# Redesigning a minibinder for a response regulatory domain

Picture an arginine on a target helix, with binder aromatic rings lying against it and a binder aspartate pairing with its charge. It belonged to a response regulatory domain-containing protein from Actinomycetota, and it was our landmark as a script made substitutions in a 63-residue minibinder. Nobody measured binding here: every structure and outcome came from a computer prediction.

Target sequence: MHSNAKILRAPPLLKRQSKTEKQPKPTQYRVLIVDDDPDAARLYGKLLRREGFEVAEVGDHQVALIALANEPEPISVLLASFSIAGTSACLKLLDSVRNHPQTAVMSTRVVLIIDTPKQQLFTWQSGVDDVLLRPFNASEMVELVIAAALRPDGDRPLYRRQNIDAIRDSAERPTTDVISSDTDSALVSFH

Starting binder: MDVEKMSLDEIVDEVFRLEDKREDGEISEEEREVLKELYERLKRINGWISNFLKDYFEKRRAR

In silico complex, binder last:
Amino acid sequence: MHSNAKILRAPPLLKRQSKTEKQPKPTQYRVLIVDDDPDAARLYGKLLRREGFEVAEVGDHQVALIALANEPEPISVLLASFSIAGTSACLKLLDSVRNHPQTAVMSTRVVLIIDTPKQQLFTWQSGVDDVLLRPFNASEMVELVIAAALRPDGDRPLYRRQNIDAIRDSAERPTTDVISSDTDSALVSFH
Amino acid sequence: MDVEKMSLDEIVDEVFRLEDKREDGEISEEEREVLKELYERLKRINGWISNFLKDYFEKRRAR
Repeated sequence: MHSNAKILRAPPLLKRQSKTEKQPKPTQYRVLIVDDDPDAARLYGKLLRREGFEVAEVGDHQVALIALANEPEPISVLLASFSIAGTSACLKLLDSVRNHPQTAVMSTRVVLIIDTPKQQLFTWQSGVDDVLLRPFNASEMVELVIAAALRPDGDRPLYRRQNIDAIRDSAERPTTDVISSDTDSALVSFH
Repeated sequence: MDVEKMSLDEIVDEVFRLEDKREDGEISEEEREVLKELYERLKRINGWISNFLKDYFEKRRAR
């Protein structure tokens, strides 16, 4: 039996680094955590601080936007979870970030924690930098935050496209689905 | 120390401290019992948090 058949999508493979994409790096990466469950926000913050990040924790959409716009040093990654309000609150925050009039806010690297696989495609199409699906472990959270922080700006659209393609490929199983054409009307698939 | 009066922050900080001592081989039998009590308190507050921290330290030890 093959319980190891489901290999997670590997990170984008870059054969070489472009020297022209290197920028002066911040001396420490800064993470803003948003979660309306204060216990979750504190826990994630303690773990990320232990891993070497500088961390701020907020519980509210509006407070998160204010922090992004007014921090004297740039926020490297926004980690948004909204454990109580759920994925819709994450997506509303992402939309506000991507439509923000300040370019520094609009271009913030965003990692969302979401609750259902059905929302993955829309989340990626909304401009997220990475998605973490519950349930997850602390190592997965830390690894995705690190990866998002380090991803060169030029690779962000490619990484997003690769994840969109992977989700679409997984959703399209080869079957005789002509008879059961009602499998998925909730996905935003514009073909 | 009275675990029942500790805040979540205090419980998590003490779990970090005692787990580090356990990894270093310096944890006493009394401290091992306190660590067990801290995890039981976390479980009563939120079972998800207790499991999340146990898993974090188990994976660190597996390295």

That arginine was the target's R50. The binder's first helix faced the target's D39, R42, K46 and R50, while its third covered a largely hydrophobic patch including L43, Y44, L47 and A138. Each step was compared with the current lead, and every substitution was in the binder.

## Step 1: K59W and R61A

We began in the third helix, where K59 rested on the target's N137 and R61 had no lasting contact. The pair was predicted to improve binding and became the current lead. W59 lay against the target's E51, S139, V142 and E143, hydrogen bonding to E143, while binder D55 gained hydrogen bonds to target A138 and S139. A61 stayed clear, so the broad indole ring probably contributed more.

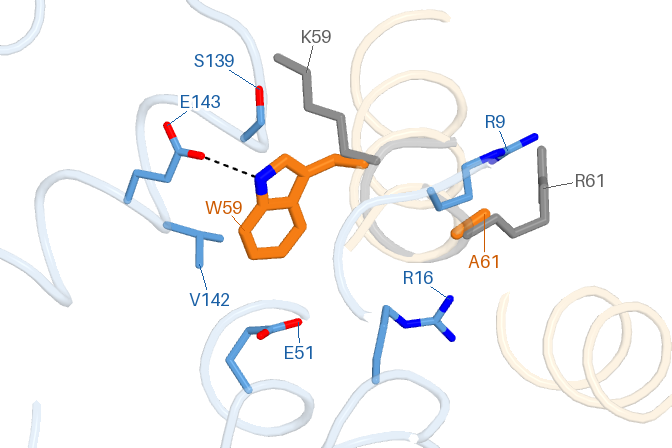
K59W and R61A near target E51, S139, V142 and E143, with old side chains gray, new ones orange and target residues blue. Only one of the repeated predictions is pictured each time, with dashes for its possible hydrogen bonds; some don't hold up in repeat predictions, and the text doesn't count them.

## Step 2: D24N and L53E

D24, in the first helix, had no steady partner, and L53 grazed the target's L43 and L47. Predicted binding was essentially unchanged, so the lead stayed. Neither new residue held a contact, and the binder shifted, apparently trading packing on target L43 for contacts around D39.

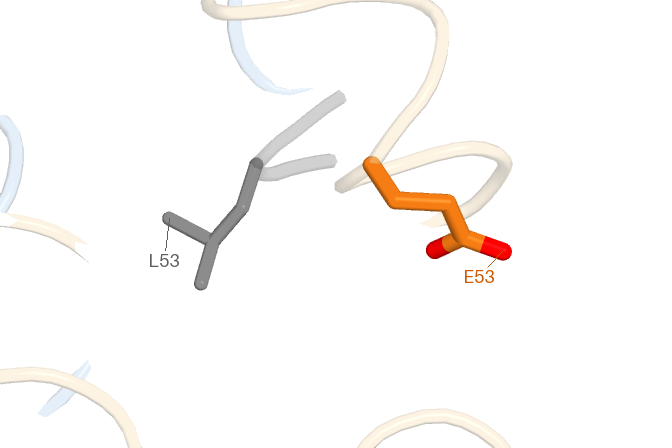
L53E, with no target residue near enough to draw.

## Step 3: Y56M and A62S

The third helix's Y56 lay against target L47, R50, E51 and A138, hydrogen bonding to E51; A62 was free. These substitutions were predicted to impair binding severely. M56 kept only L47 and A138, S62 touched nothing steadily, and binder D55 lost its hydrogen bonds. Methionine presumably could not replace a ring tipped with a hydroxyl.

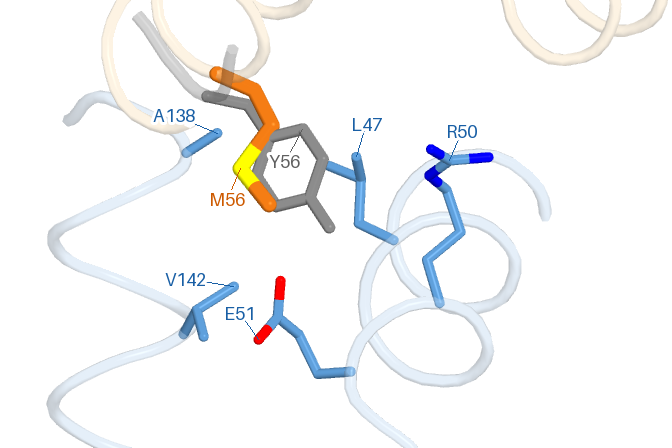
Y56M beside target L47, R50, E51 and A138.

## Step 4: F16Y and A62Y

F16, in the first helix, leaned on target K46, L47 and R50, while A62 had no partner. The result was computed to be unfavorable. Y16 kept the same neighbors and Y62 found none, but binder Y56 came away from R50, perhaps disturbed by the added hydroxyl at 16.

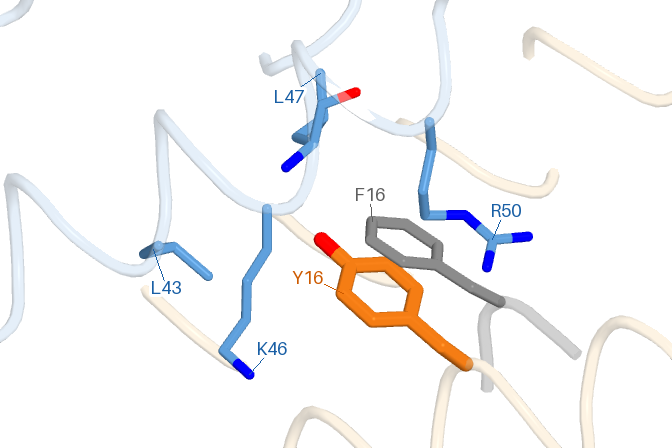
F16Y among target L43, K46, L47 and R50.

## Step 5: F52A and Y56V

F52 nestled among target L43, Y44, L47, F136, N137, A138 and M141, a turn from Y56 and its bond to E51. Shrinking both was predicted to destabilize the complex greatly. No reliable binding arrangement emerged, plausibly because the interface had lost its aromatic center.

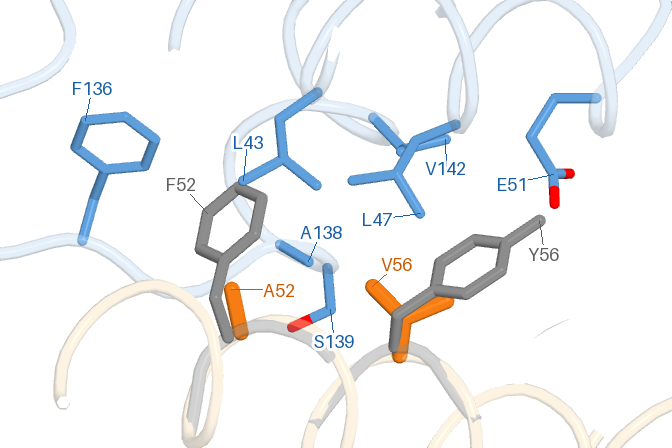
F52A and Y56V on the earlier pose, near target L43, L47, E51 and F136.

## Step 6: L8R and R60Y

L8 touched target D39, and R60 formed a salt bridge with target E51 while sitting near the like-charged R50. The pair was computed to be neutral. R8 paired with D39 and Y60 settled on R50, but the bridge to E51 went, as did binder D9's to target K46. Gains and losses may have canceled.

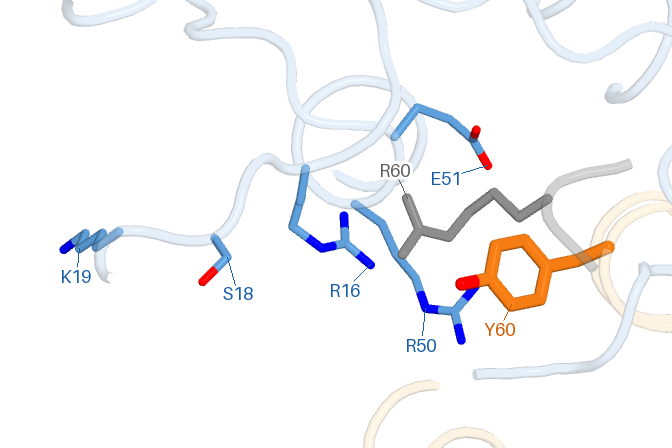
R60Y near target R16, R50 and E51.

## Step 7: E58G and R60H

E58 had no steady contact, and R60 again started out paired with target E51. Predicted stability hardly moved. G58 remained unengaged and H60 only brushed E51, suggesting that this salt bridge was worth little beside the repulsion from R50.

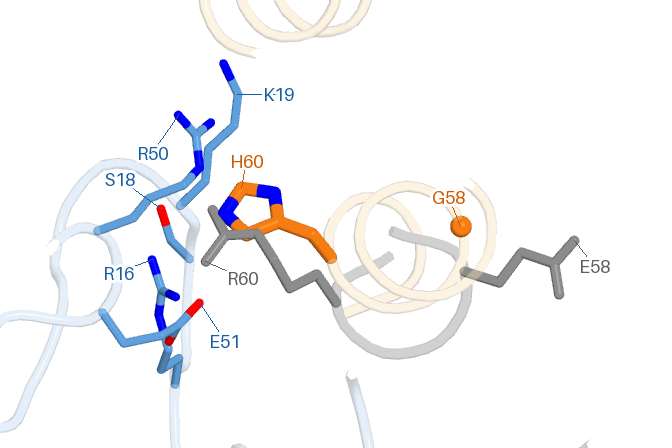
R60H and E58G, with target R16, R50 and E51.

## Step 8: D55M and Y56L

D55 touched target N137 and hydrogen bonded to the backbone of A138 and to both backbone and side chain of S139; Y56 bonded to E51. A large impairment of binding was predicted. The model could not place the binder with confidence, perhaps because two greasy side chains could not supply those polar anchors.

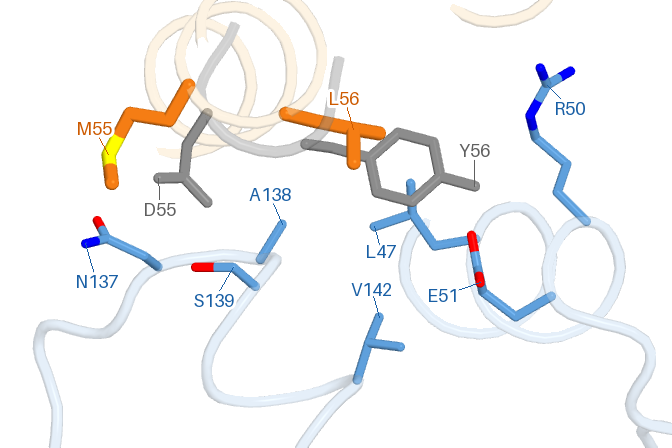
Y56L and D55M on the earlier pose, near target E51, N137, A138 and S139.

## Step 9: D13Q and W59S

D13 paired with target K46, and W59 covered target E51, S139, V142 and E143. Replacing them was computed to be highly unfavorable. Q13 merely skimmed K46, S59 skimmed S139, and binder Y56 lost its packing against E51. Losing the indole surface likely mattered, though a salt bridge disappeared alongside it.

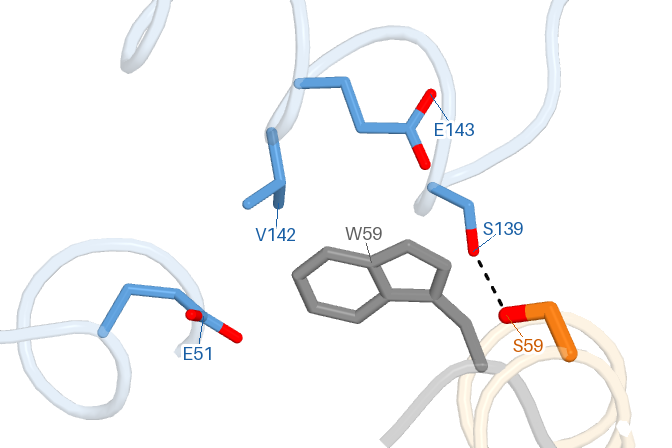
W59S facing target E51, S139, V142 and E143.

## Step 10: Y56D and W59V

Both Y56 and W59 had rested against target E51, with Y56 also reaching L47 and R50. The substitutions were predicted to destabilize the complex. The binder moved: D56 hydrogen bonded to the backbone of target A138, V59 scarcely reached N137, and binder F52 left target Y44 and M141. The new bond apparently could not repay the lost rings.

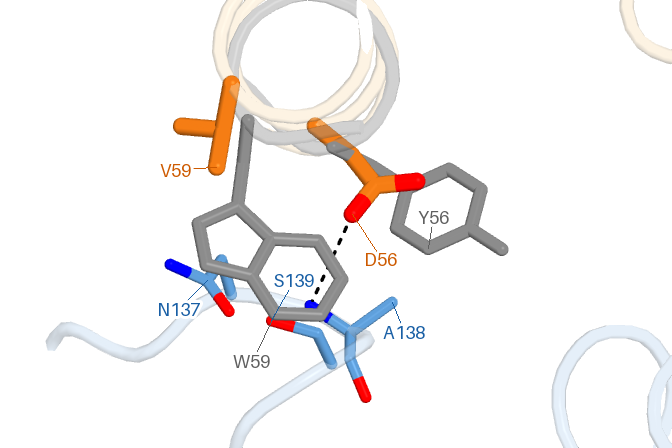
Y56D and W59V near target N137, A138 and S139.

## Step 11: F16S and Y56R

F16 and Y56 both contacted target L47 and R50, from different helices. This combination was predicted to impair binding sharply. No trustworthy pose resulted. Serine offered little packing surface, and arginine may have been repelled by R50.

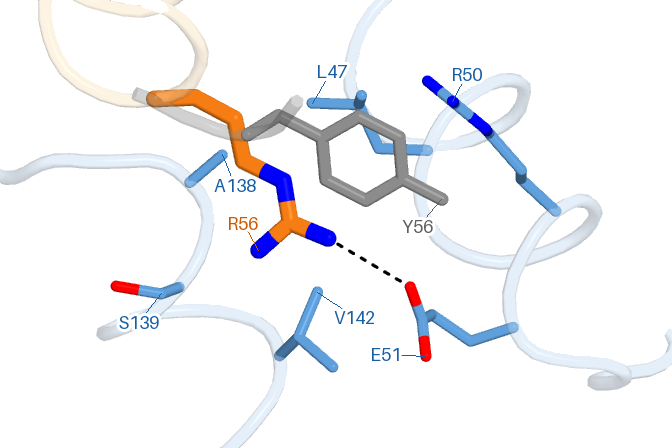
Y56R with target L47, R50, E51 and A138.

## Step 12: F16V and L53H

F16 spanned target K46, L47 and R50, whereas L53 lightly touched L43 and L47. The computed effect was negligible, and the lead was retained. V16 contacted only R50, H53 met L43, and binder W48 gained a hydrogen bond to the backbone of target F136. Position 16 evidently could manage without a ring.

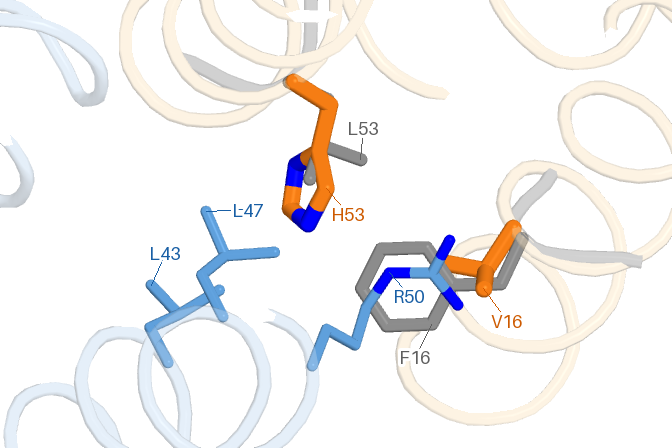
F16V and L53H beside target L43, L47 and R50.

## Step 13: W48Y and Y56H

W48 sat on target L43 and Y44, and Y56 reached from L47 to E51. Although both positions stayed aromatic, the change was computed to be strongly unfavorable. Y48 lost steady contact, H56 kept just L47 and A138, and binder F57 left R50. Ring size and reach seemed to matter.

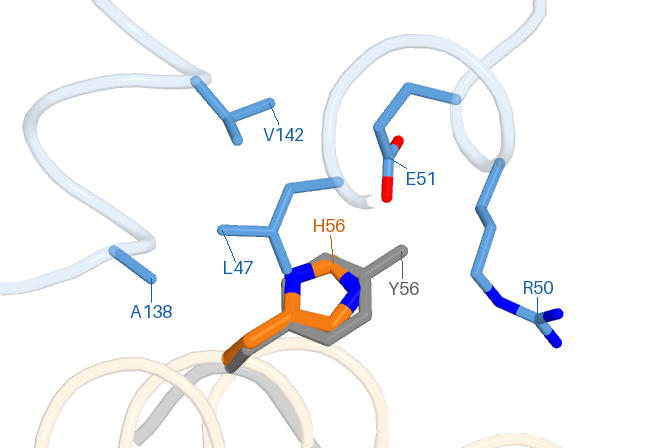
Y56H near target L47, R50, E51 and A138.

## Step 14: F57Y and R60Y

F57 lay on target R50, and R60 paired with E51. The two tyrosines were predicted to impair binding. Y57 barely met R50, and Y60 only grazed target K19, R50 and E51. Because R60Y had been tolerated alongside L8R, suspicion fell more on F57Y.

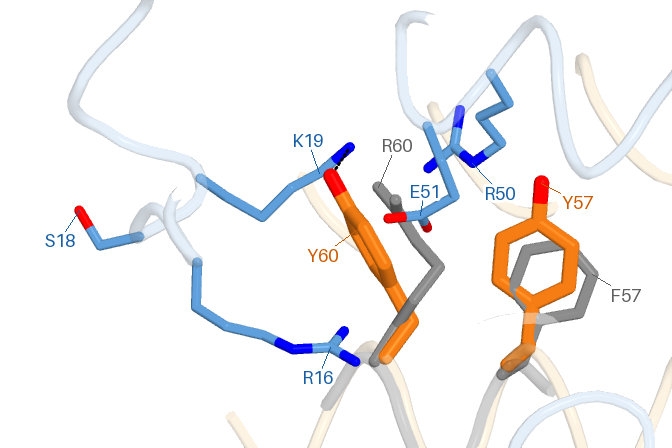
R60Y and F57Y near target K19, R50 and E51.

## Step 15: F16R and A62Y

F16 lay between target K46 and R50, over L47; A62 was unengaged. Destabilization of the complex was predicted. The new arginine still touched K46 but put positive charge near both basic residues, a likely penalty. Y62 made no contact, although its presence here and in step 4 left its role open.

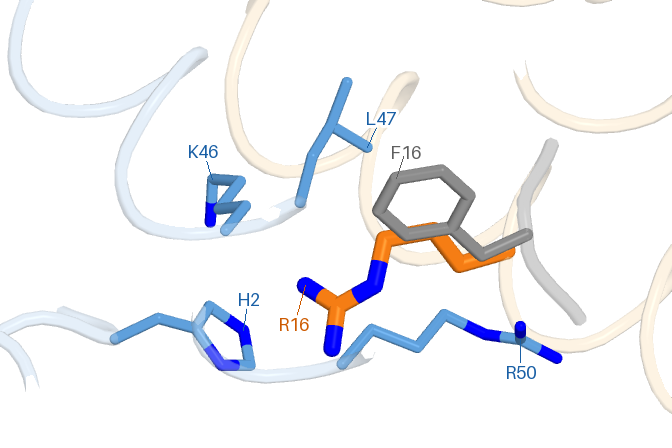
F16R beside target K46, L47 and R50.

## Step 16: F16I and R63Q

F16 packed against target K46, L47 and R50, while the terminal R63 formed a salt bridge with target E51. The pair was predicted to improve binding greatly and became the current lead. I16 touched only K46, and Q63 hydrogen bonded to target R16. Binder D20 and E23 gained salt bridges to target R9, and E23 to R50 too. A smaller residue at 16 and one less positive charge may have suited this basic surface, but neither substitution was tested alone.

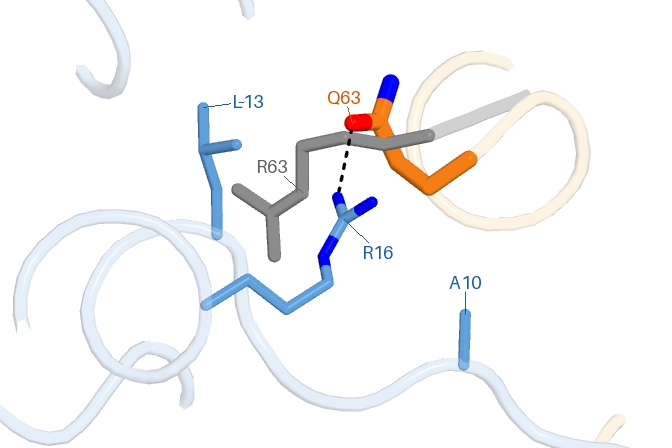
R63Q near target A10, L13 and R16.

## Step 17: E23R and L53V

E23 paired with target R9 and R50, and L53 now packed on target L43 and L47. Predicted binding stayed about level, and the lead held. R23 approached the like-charged R50, V53 barely reached L43, and binder D20 and D24 lost their bridges to R9. The contacts did not explain this tolerance.

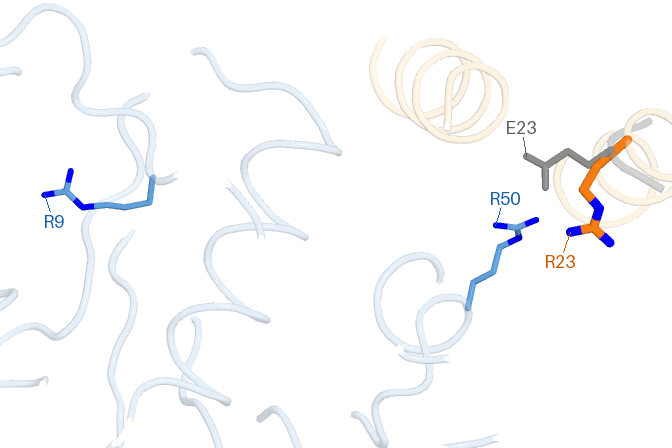
E23R with target R9 and R50.

## Step 18: Y56L and F57Y

Y56 now hydrogen bonded to both target R50 and E51, while F57 rested on R50. These changes were predicted to destabilize the complex markedly. The binder shifted, L56 touched only target A138 and S139, Y57 grazed R50, and binder E23 lost its bridge to R50. Both substitutions probably loosened the hold around that arginine.

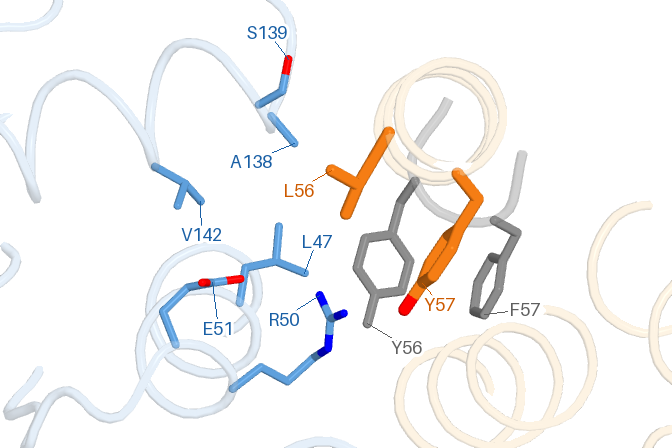
Y56L and F57Y near target R50, E51, A138 and S139.

## The final design

The best design came from step 16 and carried F16I, K59W, R61A and R63Q. Its interface was modelled with confidence, and it was predicted to bind far better than the start.

Final binder: MDVEKMSLDEIVDEVIRLEDKREDGEISEEEREVLKELYERLKRINGWISNFLKDYFEWRAAQ

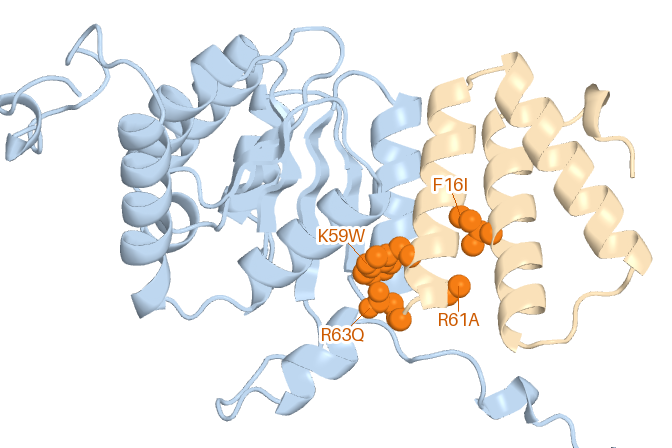
The final complex, with the target pale blue, the binder pale orange and changed side chains as orange spheres.

## What this target wants

The predictions favored an aromatic face on the binder's third helix: W48 and F52 over target L43 and Y44, F57 against R50, and W59 across V142 and E143. Tyrosine at 56 had the strongest case, with its ring on target L47 and hydrogen bonds to R50 and E51. Every variant replacing it was computed to be unfavorable, though each carried a second substitution. Beside it, D55 supplied a polar anchor to target A138 and S139.

On the first helix, the predictions favored a compact hydrophobic residue at 16, with acidic D9, D13 and D20 facing target R42, K46 and R50. Positions 23, 53 and 60 were more forgiving, and glutamine at 63 accompanied the largest predicted gain. The changes to avoid, by these predictions, were smaller side chains at 48, 52, 56 or 59, a greasy residue at 55, tyrosine at 57, and tyrosine or arginine at 16.